# Side-chain changes in a nanobody against a putative Zn-dependent peptidase

The starting design is a 113-residue nanobody (VHH), modelled against a sequence from a putative Zn-dependent peptidase of Candidatus Hepatoplasma crinochetorum, possibly a single domain of that protein. All structures and changes in binding described here come from computation, not measurement.

Target sequence: MENFRRIFMSKNSLILLAKGDVEIAAQIFNYEQIREIRADLKKFEVKILMNYDESYYRVFSVNPKDQTEEELKKAEDEIIKFHANLVNASMKLTPDEVKKIQKLQKEQREQ

Starting design: DVQLQASGGGSVQAGGSLRLSCVASQNISSIYSMGWYRQVPGSQRERVALIYGSIPFYAGSVEGRFTISRDNAKNSIYLQMNNLKPEDSAVYYCRAVTSGHYWGQGTQVTVSS

Here is the predicted structure of the unmutated complex.
């Protein structure tokens, strides 16, 4: 199967690229218009709510290989990481500032 | 829901100072960050300053001139803007990031040369 999905967090927008059979489609979510970023750790999804829409958009998901404790934890960690990265990007921080925040977040978890 | 009330904008000559205030309607202790963004017509909002926890971050163009501060007792943040330049003219918006993302109404800052 040649279909794929790629995710980019640019300066101003989250960009989802999907390749179908015929063309590449882009979904662009401007950070100014994001009302909520939600992680669902039971469904292993990250969803966003935009100011102009009443429905959530699923922007990231993980399928665990099986229901073992190891694979569920792995999926959960991927969701937590993506959610944190998107929240940081949505604040329009520079790459250096994001690094500082990620370091602080890591230190808080290890304490 | 968090409601944000921004104030303190106005007109000033270059080299002058202004202090912006933003009051949140609810306790801000659970807020990931609060900050200030600015916008000129036709452009997207540019981040000026934000506080993540107790740590401030500034855009390079304002570092050394602007100071963001937080008063948890008053559920407020402030932006002290010193040595203002004409390029600082914009509508300034405060923003809060919690589980939801909230914007205040804009307050105009106009700096004349």
């Amino acid at each position: 199967m040649e279909n794929f999905r790629r995710i980019f967090m640019s300066k101003n927008s989250l960009i989802l690229l999907a390749k179908g059979d015929v063309e590449i489609a882009a979904q662009i979510f401007n950070y100014e218009q994001i009302r909520e970023i939600r992680a669902d750790l039971k469904k292993f999804e990250v969803k966003i709510l935009m100011n102009y829409d009443e429905s959530y958009y699923r922007v990231f998901s993980v399928n665990p290989k099986d229901q073992t404790e190891e694979e569920l934890k792995k999926a959960e960690d991927e969701i937590i990481k993506f959610h944190a990265n998107l929240v940081n990007a949505s604040m329009k921080l520079t790459p250096d500032e994001v690094k500082k925040i990620q370091k602080l977040q890591k230190e808080q978890r290890e304490q | 829901d968090v409601q944000l009330q921004a104030s303190g904008g106005g007109s000033v000559q270059a080299g002058g100072s202004l202090r912006l205030s933003c009051v949140a309607s609810q306790n801000i202790s659970s807020i990931y960050s609060m900050g200030w963004y600015r916008q000129v017509p036709g452009s997207q909002r540019e981040r000026v300053a934000l506080i993540y926890g107790s740590i401030p971050f500034y855009a390079g163009s304002v570092e050394g001139r602007f100071t963001i501060s937080r008063d948890n007792a008053k559920n407020s943040i402030y932006l002290q803007m010193n040595n203002l330049k004409p390029e600082d003219s914009a509508v300034y918006y405060c923003r809060a990031v919690t589980s939801g993302h909230y914007w205040g109404q804009g307050t105009q800052v106009t700096v004349s040369s």

Numbering runs sequentially along each chain and follows no antibody scheme. The binder uses both its framework and its loops. Framework residues Tyr37, Arg45, Arg47 and Trp103 hydrogen-bond to the target backbone at Glu32, Met91 and Lys92, and Arg47 forms a salt bridge with target Glu97. CDR2 rests on target Leu93 and the helix running from Glu97 to Gln105. CDR3 reaches target Met91 and the strand containing Arg35.

Each design is compared with the baseline, meaning the best design up to that point. All mutations are in the binder.

## Design 1

Phe57 to Ser with His101 to Phe is expected to weaken the complex greatly. In the baseline, Phe57 of CDR2 lies against target Glu97, Lys100 and Ile101, while His101 of CDR3 meets target Ile34, Arg35 and Ile37. The variant cannot be placed reliably. Serine gives up a broad nonpolar surface, a plausible cost, but the two mutations are not separated here.

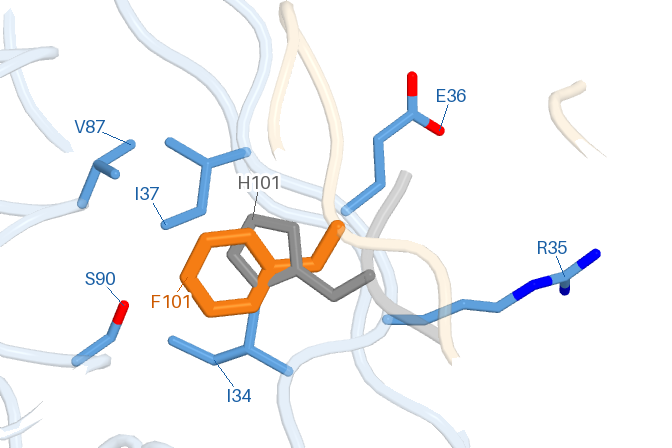
His101 to Phe near target Ile34, Arg35 and Ile37, with the old side chain gray, the new one orange and target residues blue. In every panel, a dashed line is a polar contact in that particular model; the description keeps to bonds found in a majority of the models.

## Design 2

After Ile55 to Asp, Tyr58 to Lys and Arg95 to Tyr, predicted binding deteriorates sharply, and no dependable pose emerges. In CDR2, baseline Ile55 contacts target Leu104 and Tyr58 only grazes target Glu97. Arg95 of CDR3 hydrogen-bonds to the backbone of target Tyr31 and Ser90. Placing a charge beside leucine and removing arginine's hydrogen-bond donors could each be costly.

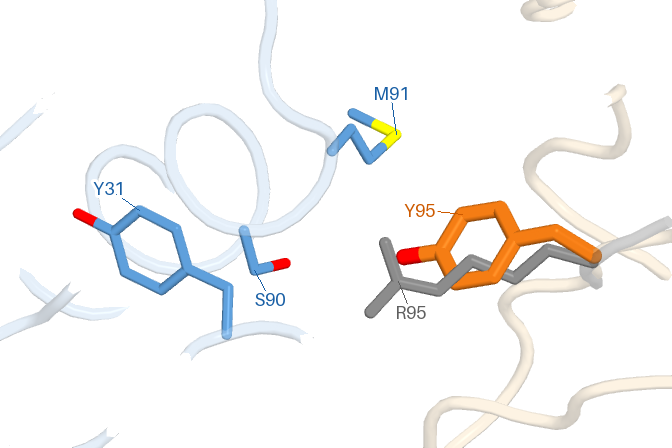
Arg95 to Tyr, overlaid on the baseline pose, with target Tyr31, Ser90 and Met91.

## Design 3

The variant with Val97 to Tyr, Ser99 to Gly and His101 to Phe, all in CDR3, is predicted to outperform the baseline. Valine contacts target Met91, whereas tyrosine also reaches Val87. Phe101 retains histidine's contacts and its backbone hydrogen bond with target Arg35, and extends to Ser90 and Met91. Position 99 stays marginal. The rings probably cover the nonpolar patch more fully, although neither can take sole credit. All three mutations enter the baseline.

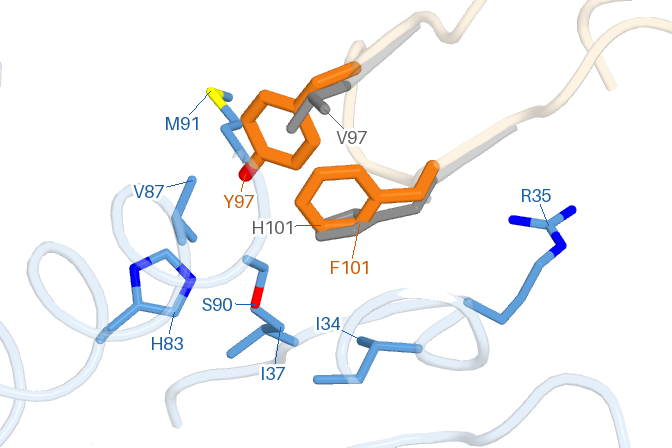
His101 to Phe and Val97 to Tyr, with target Ile34, Ile37, Val87 and Met91.

## Design 4

If Ser33 to Leu, Tyr58 to Lys and Tyr97 to Asn are applied, predicted binding falls steeply. Leu33 in CDR1 adds target Leu93 to serine's contact with Met91, and Lys58 makes no lasting contact. Asn97 only brushes target Val87 and Met91, where tyrosine sits firmly, and this loss may outweigh the gain. Binder Asp1 also comes close to the like charge of target Glu36.

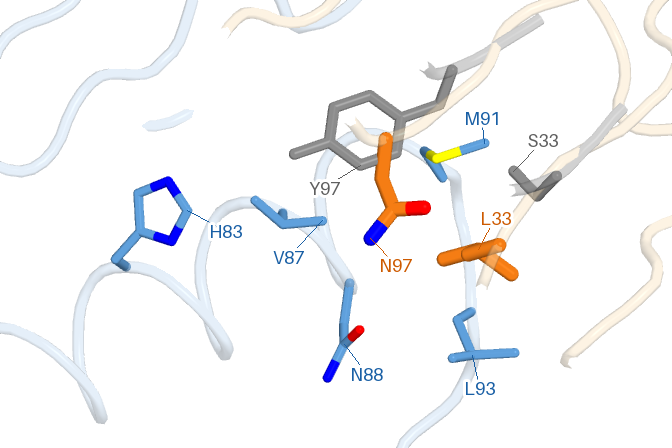
Tyr97 to Asn and Ser33 to Leu, with target Val87, Met91 and Leu93.

## Design 5

With Phe101 to Asn alone, the binder is expected to bind far less tightly. The baseline ring lies among target Ile34, Arg35, Ile37, Ser90 and Met91, and the variant has no reliable placement. Asparagine could in principle keep the backbone hydrogen bond, so the likely problem is a small polar side chain in a largely nonpolar site.

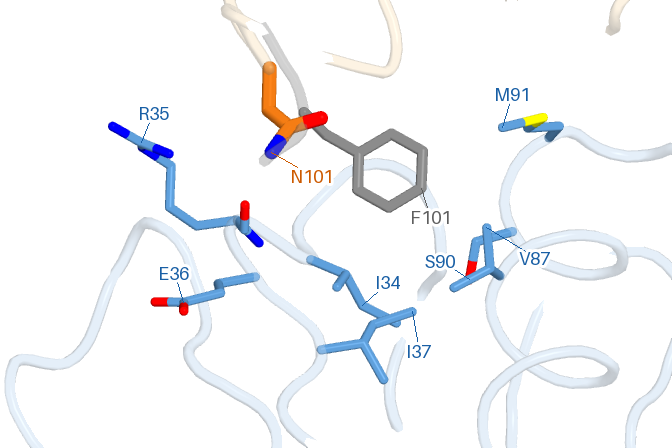
Phe101 to Asn, overlaid on the baseline pose, with target Ile34, Arg35, Ile37 and Met91.

## Design 6

Following Leu50 to Gln, the binder is predicted to bind more weakly. This CDR2 leucine touches both Met91 and Leu93 of the target, while glutamine keeps only Leu93. A polar amide is presumably a poorer partner for these hydrophobic side chains.

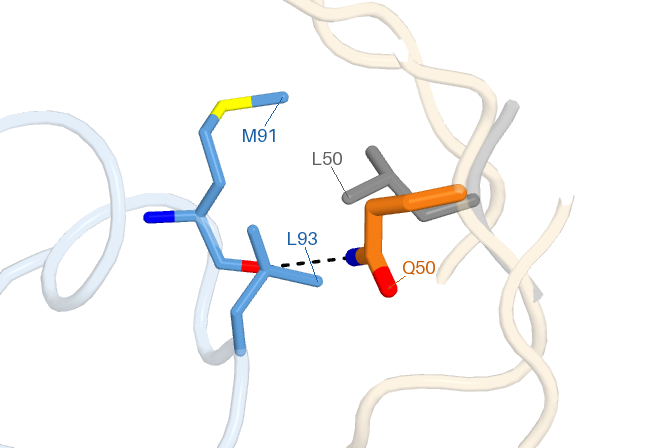
Leu50 to Gln, with target Met91 and Leu93.

## Design 7

Phe57 to Lys is expected to weaken the complex severely. Phenylalanine rests on target Leu93, Glu97, Lys100 and Ile101, and with lysine the complex has no well-defined pose. Although Glu97 might seem to invite a positive charge, target Lys100 is also close and binder Arg47 already pairs with the glutamate. The site appears to favor nonpolar packing.

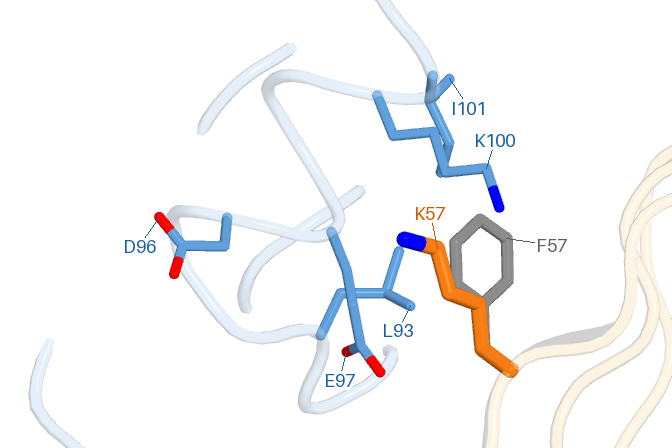
Phe57 to Lys, overlaid on the baseline pose, with target Leu93, Glu97, Lys100 and Ile101.

## Design 8

After Tyr52 to Ile and Tyr97 to Arg, modelled binding deteriorates greatly, leaving no trustworthy pose. Baseline Tyr52 in CDR2 contacts target Met91 and Ile101 and hydrogen-bonds to Gln105, a bond isoleucine's side chain cannot make. Arg97 would put a charge where tyrosine covers target Val87 and Met91. Either mutation could be responsible.

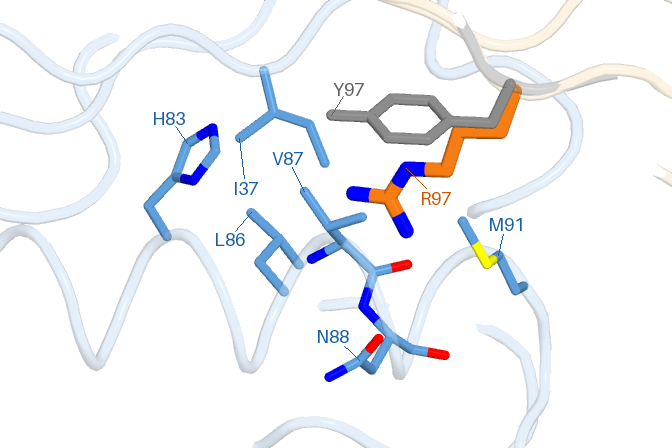
Tyr97 to Arg, overlaid on the baseline pose, with target His83, Val87 and Met91.

## Design 9

The variant with Ile55 to Met and Phe57 to Arg is predicted to fall far short of the baseline, and its placement is unresolved. The original residues cover the target helix, Ile55 at Leu104 and Phe57 around Lys100 and Ile101. Methionine preserves nonpolar character, so arginine is the likelier cause, in line with the lysine result in Design 7.

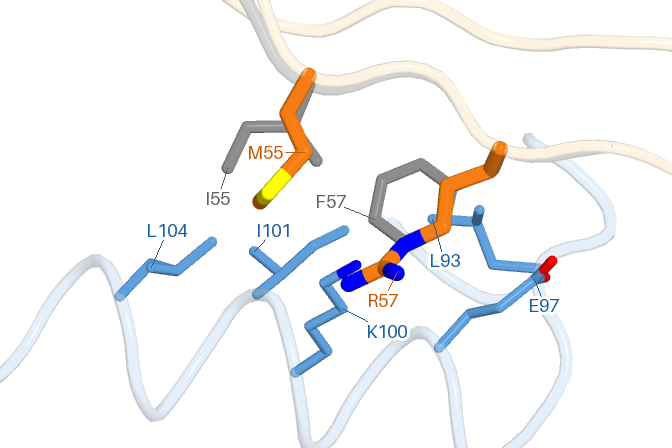
Phe57 to Arg and Ile55 to Met, overlaid on the baseline pose, with target Lys100, Ile101 and Leu104.

## Design 10

If Leu50 to Met, Ile55 to Tyr and Phe101 to Val are applied, computed binding drops markedly. Met50 keeps target Leu93 but loses Met91, and Tyr55 contacts target Leu104 as isoleucine does. Val101 retains its packing and backbone bond with target Arg35 but leaves Ile34, Ile37, Ser90 and Met91. Thinner coverage around Met91 is a plausible explanation.

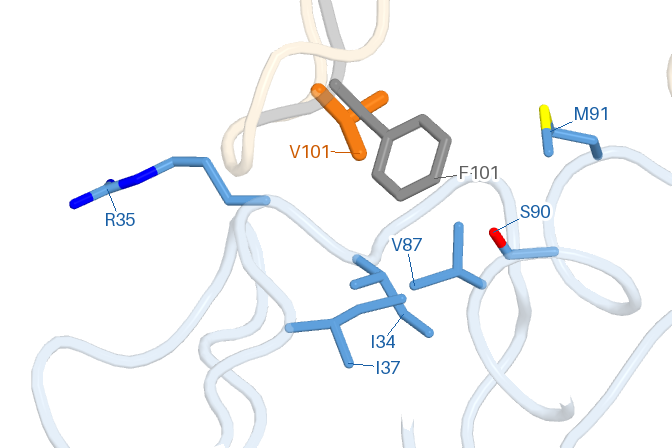
Phe101 to Val, with target Ile34, Arg35, Ile37 and Met91.

## Design 11

With Tyr97 to Leu alone, the binder is expected to bind much less tightly, and no secure pose is found. Leucine is hydrophobic, so that property alone seems insufficient to replace tyrosine against target Val87 and Met91. Ring shape or reach may matter, but the starting design does adopt a pose with valine here, so the contacts do not fully explain the loss.

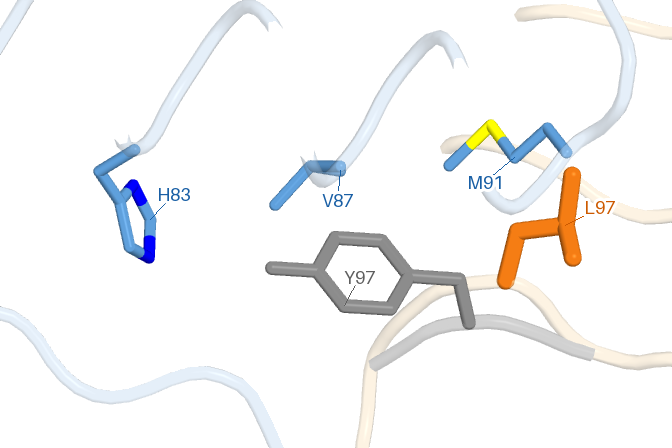
Tyr97 to Leu, overlaid on the baseline pose, with target His83, Val87 and Met91.

## Design 12

Following Ser33 to Asn and Tyr52 to Asp, the binder is predicted to bind far more weakly and cannot be placed with confidence. Both original residues contact target Met91, and Tyr52 also reaches Ile101 and Gln105. A short carboxylate may be poorly accommodated there, although the asparagine could contribute too.

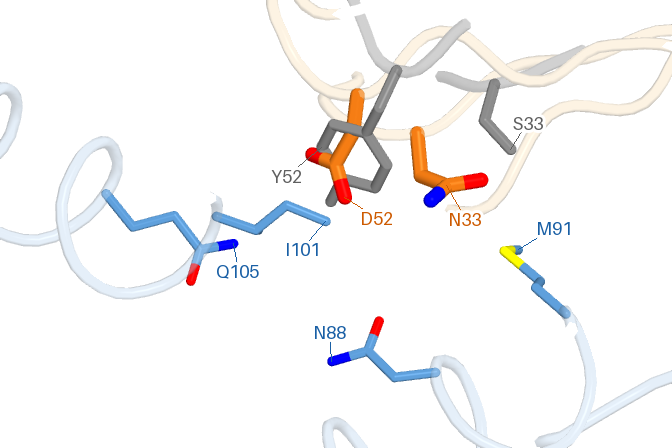
Tyr52 to Asp and Ser33 to Asn, with target Asn88, Met91, Ile101 and Gln105.

## Design 13

Tyr52 to Arg is expected to strengthen the complex. Arginine trades tyrosine's contacts with target Met91, Ile101 and Gln105 for a hydrogen bond to Asn88. Nearby, binder Tyr32 now meets target Met91, Ser54 hydrogen-bonds to target Gln108, and Ile55 settles against target Gln105. The long side chain seems to reach a polar partner while letting its neighbors seat better. Arg52 joins the baseline.

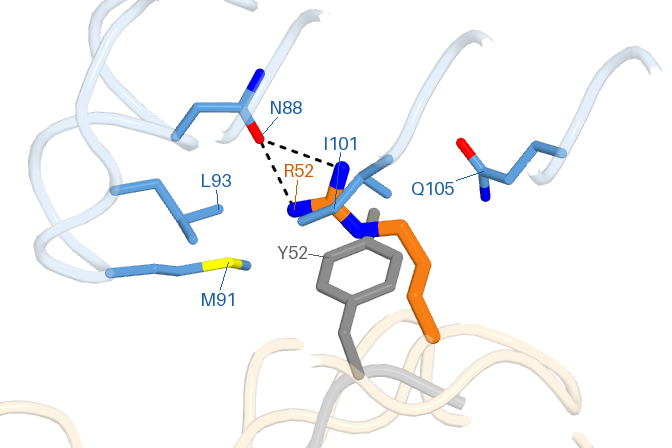
Tyr52 to Arg, with target Asn88, Met91, Ile101 and Gln105.

## Design 14

After Ser33 to Met and Phe57 to Leu, predicted binding improves. Met33 offers target Met91 a larger nonpolar partner than serine does. Leu57 keeps target Glu97 and Ile101 but gives up Leu93 and Lys100, so a ring is apparently not essential there. Binder Arg52 now packs against target Ile101, and Arg95 gains contact with target Met91 and a hydrogen bond to the Ile34 backbone. The mutations' shares of the gain are unknown, and both are carried forward.

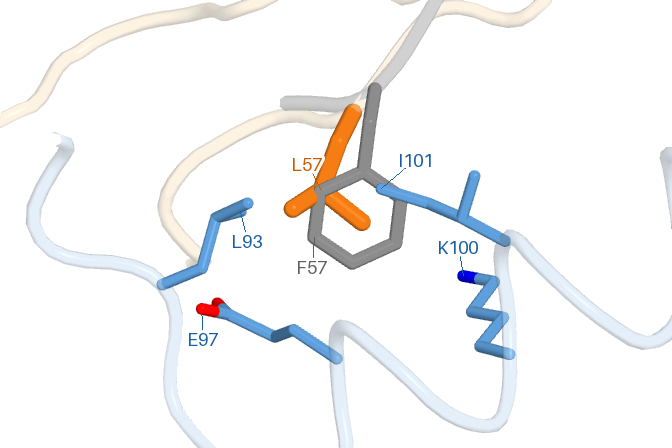
Phe57 to Leu, with target Leu93, Glu97, Lys100 and Ile101.

## Design 15

The variant with Leu50 to Lys, Leu57 to Ala and Gly100 to Arg is predicted to underperform the baseline by a wide margin, and it lacks a credible pose. Lys50 would bring a charge to target Met91 and Leu93, and Ala57 would offer less surface to target Glu97 and Ile101. Gly100 in CDR3 lies just within reach of target Arg35, which could repel another arginine. Any of these may contribute.

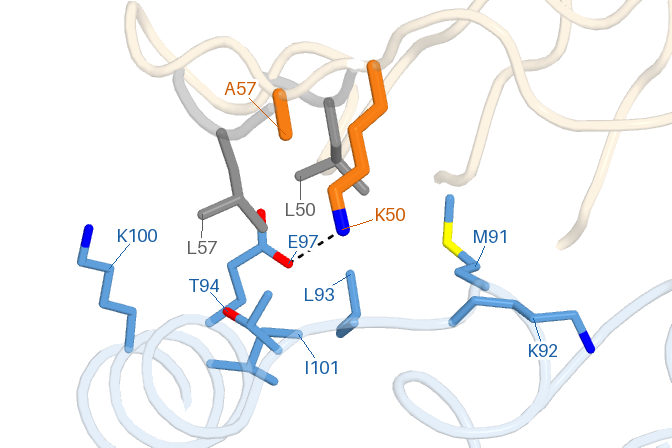
Leu50 to Lys and Leu57 to Ala, with target Met91, Leu93, Glu97 and Ile101.

## Design 16

If Arg52 to Phe, Phe101 to Val and Tyr102 to Trp are applied, predicted binding goes down. Phe52 contacts target Met91 and Ile101 but loses the hydrogen bond to Asn88. Val101 holds target Ile34 and Arg35 while releasing Ile37, Val87, Ser90 and Met91. Trp102 in CDR3 does not maintain tyrosine's contact with target Arg35. A new backbone hydrogen bond between binder Gly99 and target Ile37 apparently does not make up for these losses.

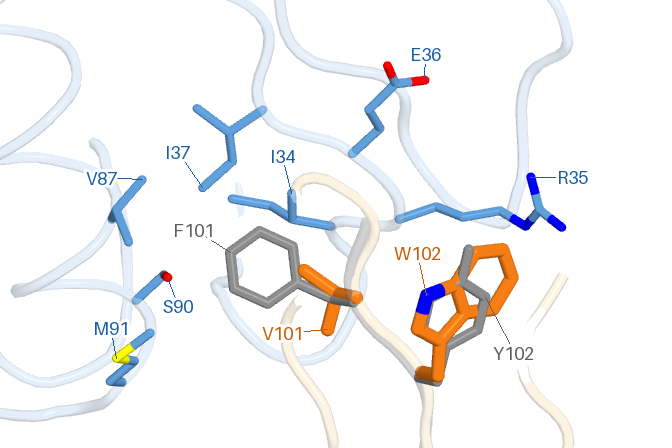
Phe101 to Val and Tyr102 to Trp, with target Ile34, Arg35, Ile37 and Met91.

## Design 17

With Leu50 to Ile and Phe101 to Ala, the binder is expected to bind far less tightly. Ile50 preserves leucine's contacts with target Met91 and Leu93. Ala101 keeps the backbone hydrogen bond with target Arg35 but none of the ring's packing. This points to the missing ring as the main cause, although isoleucine is not examined alone.

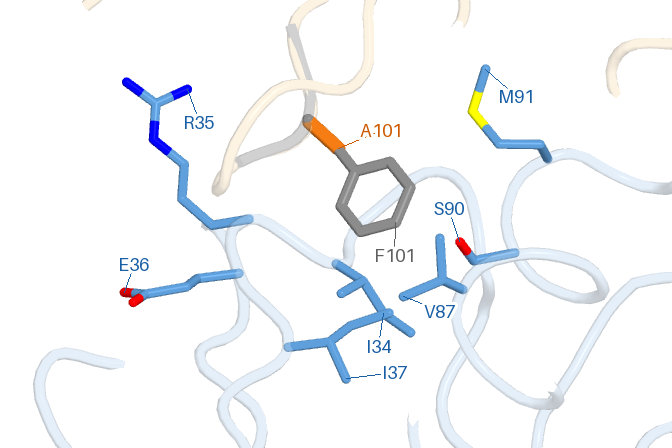
Phe101 to Ala, with target Ile34, Arg35, Ile37, Val87 and Met91.

## The best design and what the target favors

Design 14 is the best overall, with a confidently modelled interface and predicted binding far better than that of the start. It carries Ser33 to Met, Tyr52 to Arg, Phe57 to Leu, Val97 to Tyr, Ser99 to Gly and His101 to Phe.

Final design: DVQLQASGGGSVQAGGSLRLSCVASQNISSIYMMGWYRQVPGSQRERVALIRGSIPLYAGSVEGRFTISRDNAKNSIYLQMNNLKPEDSAVYYCRAYTGGFYWGQGTQVTVSS

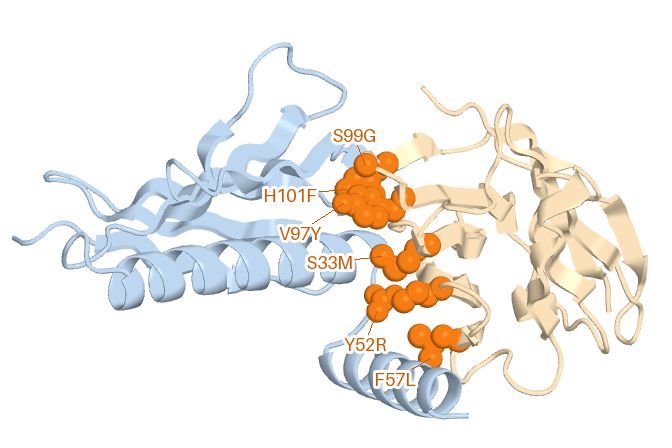
The whole final complex, with the target pale blue, the binder pale orange and side chains that differ from the start as orange spheres.

The predictions favor close nonpolar coverage of target Met91 and its surroundings. On the binder, this means phenylalanine at 101, spanning from target Ile34 and Ile37 to Met91, tyrosine at 97 over target Val87, and leucine at 50 against target Leu93. Position 57 suits a sizeable hydrophobic residue, leucine or phenylalanine, beside target Ile101. Methionine fits at 33, although its benefit is seen only together with Leu57.

Polar contacts surround this patch. Arginine is favored at binder position 52, where it reaches target Asn88. Binder Tyr37, Arg45, Arg47, Arg95 and Trp103 hydrogen-bond to the target backbone in both the starting and final designs, though none is varied alone.

The predictions argue against small side chains at binder position 101, departures from tyrosine at 97, polar or charged residues at 50, and small or positively charged residues at 57. Several of these cautions rest on combined mutations, and the firmest come from single ones: glutamine at 50, lysine at 57, leucine at 97 and asparagine at 101.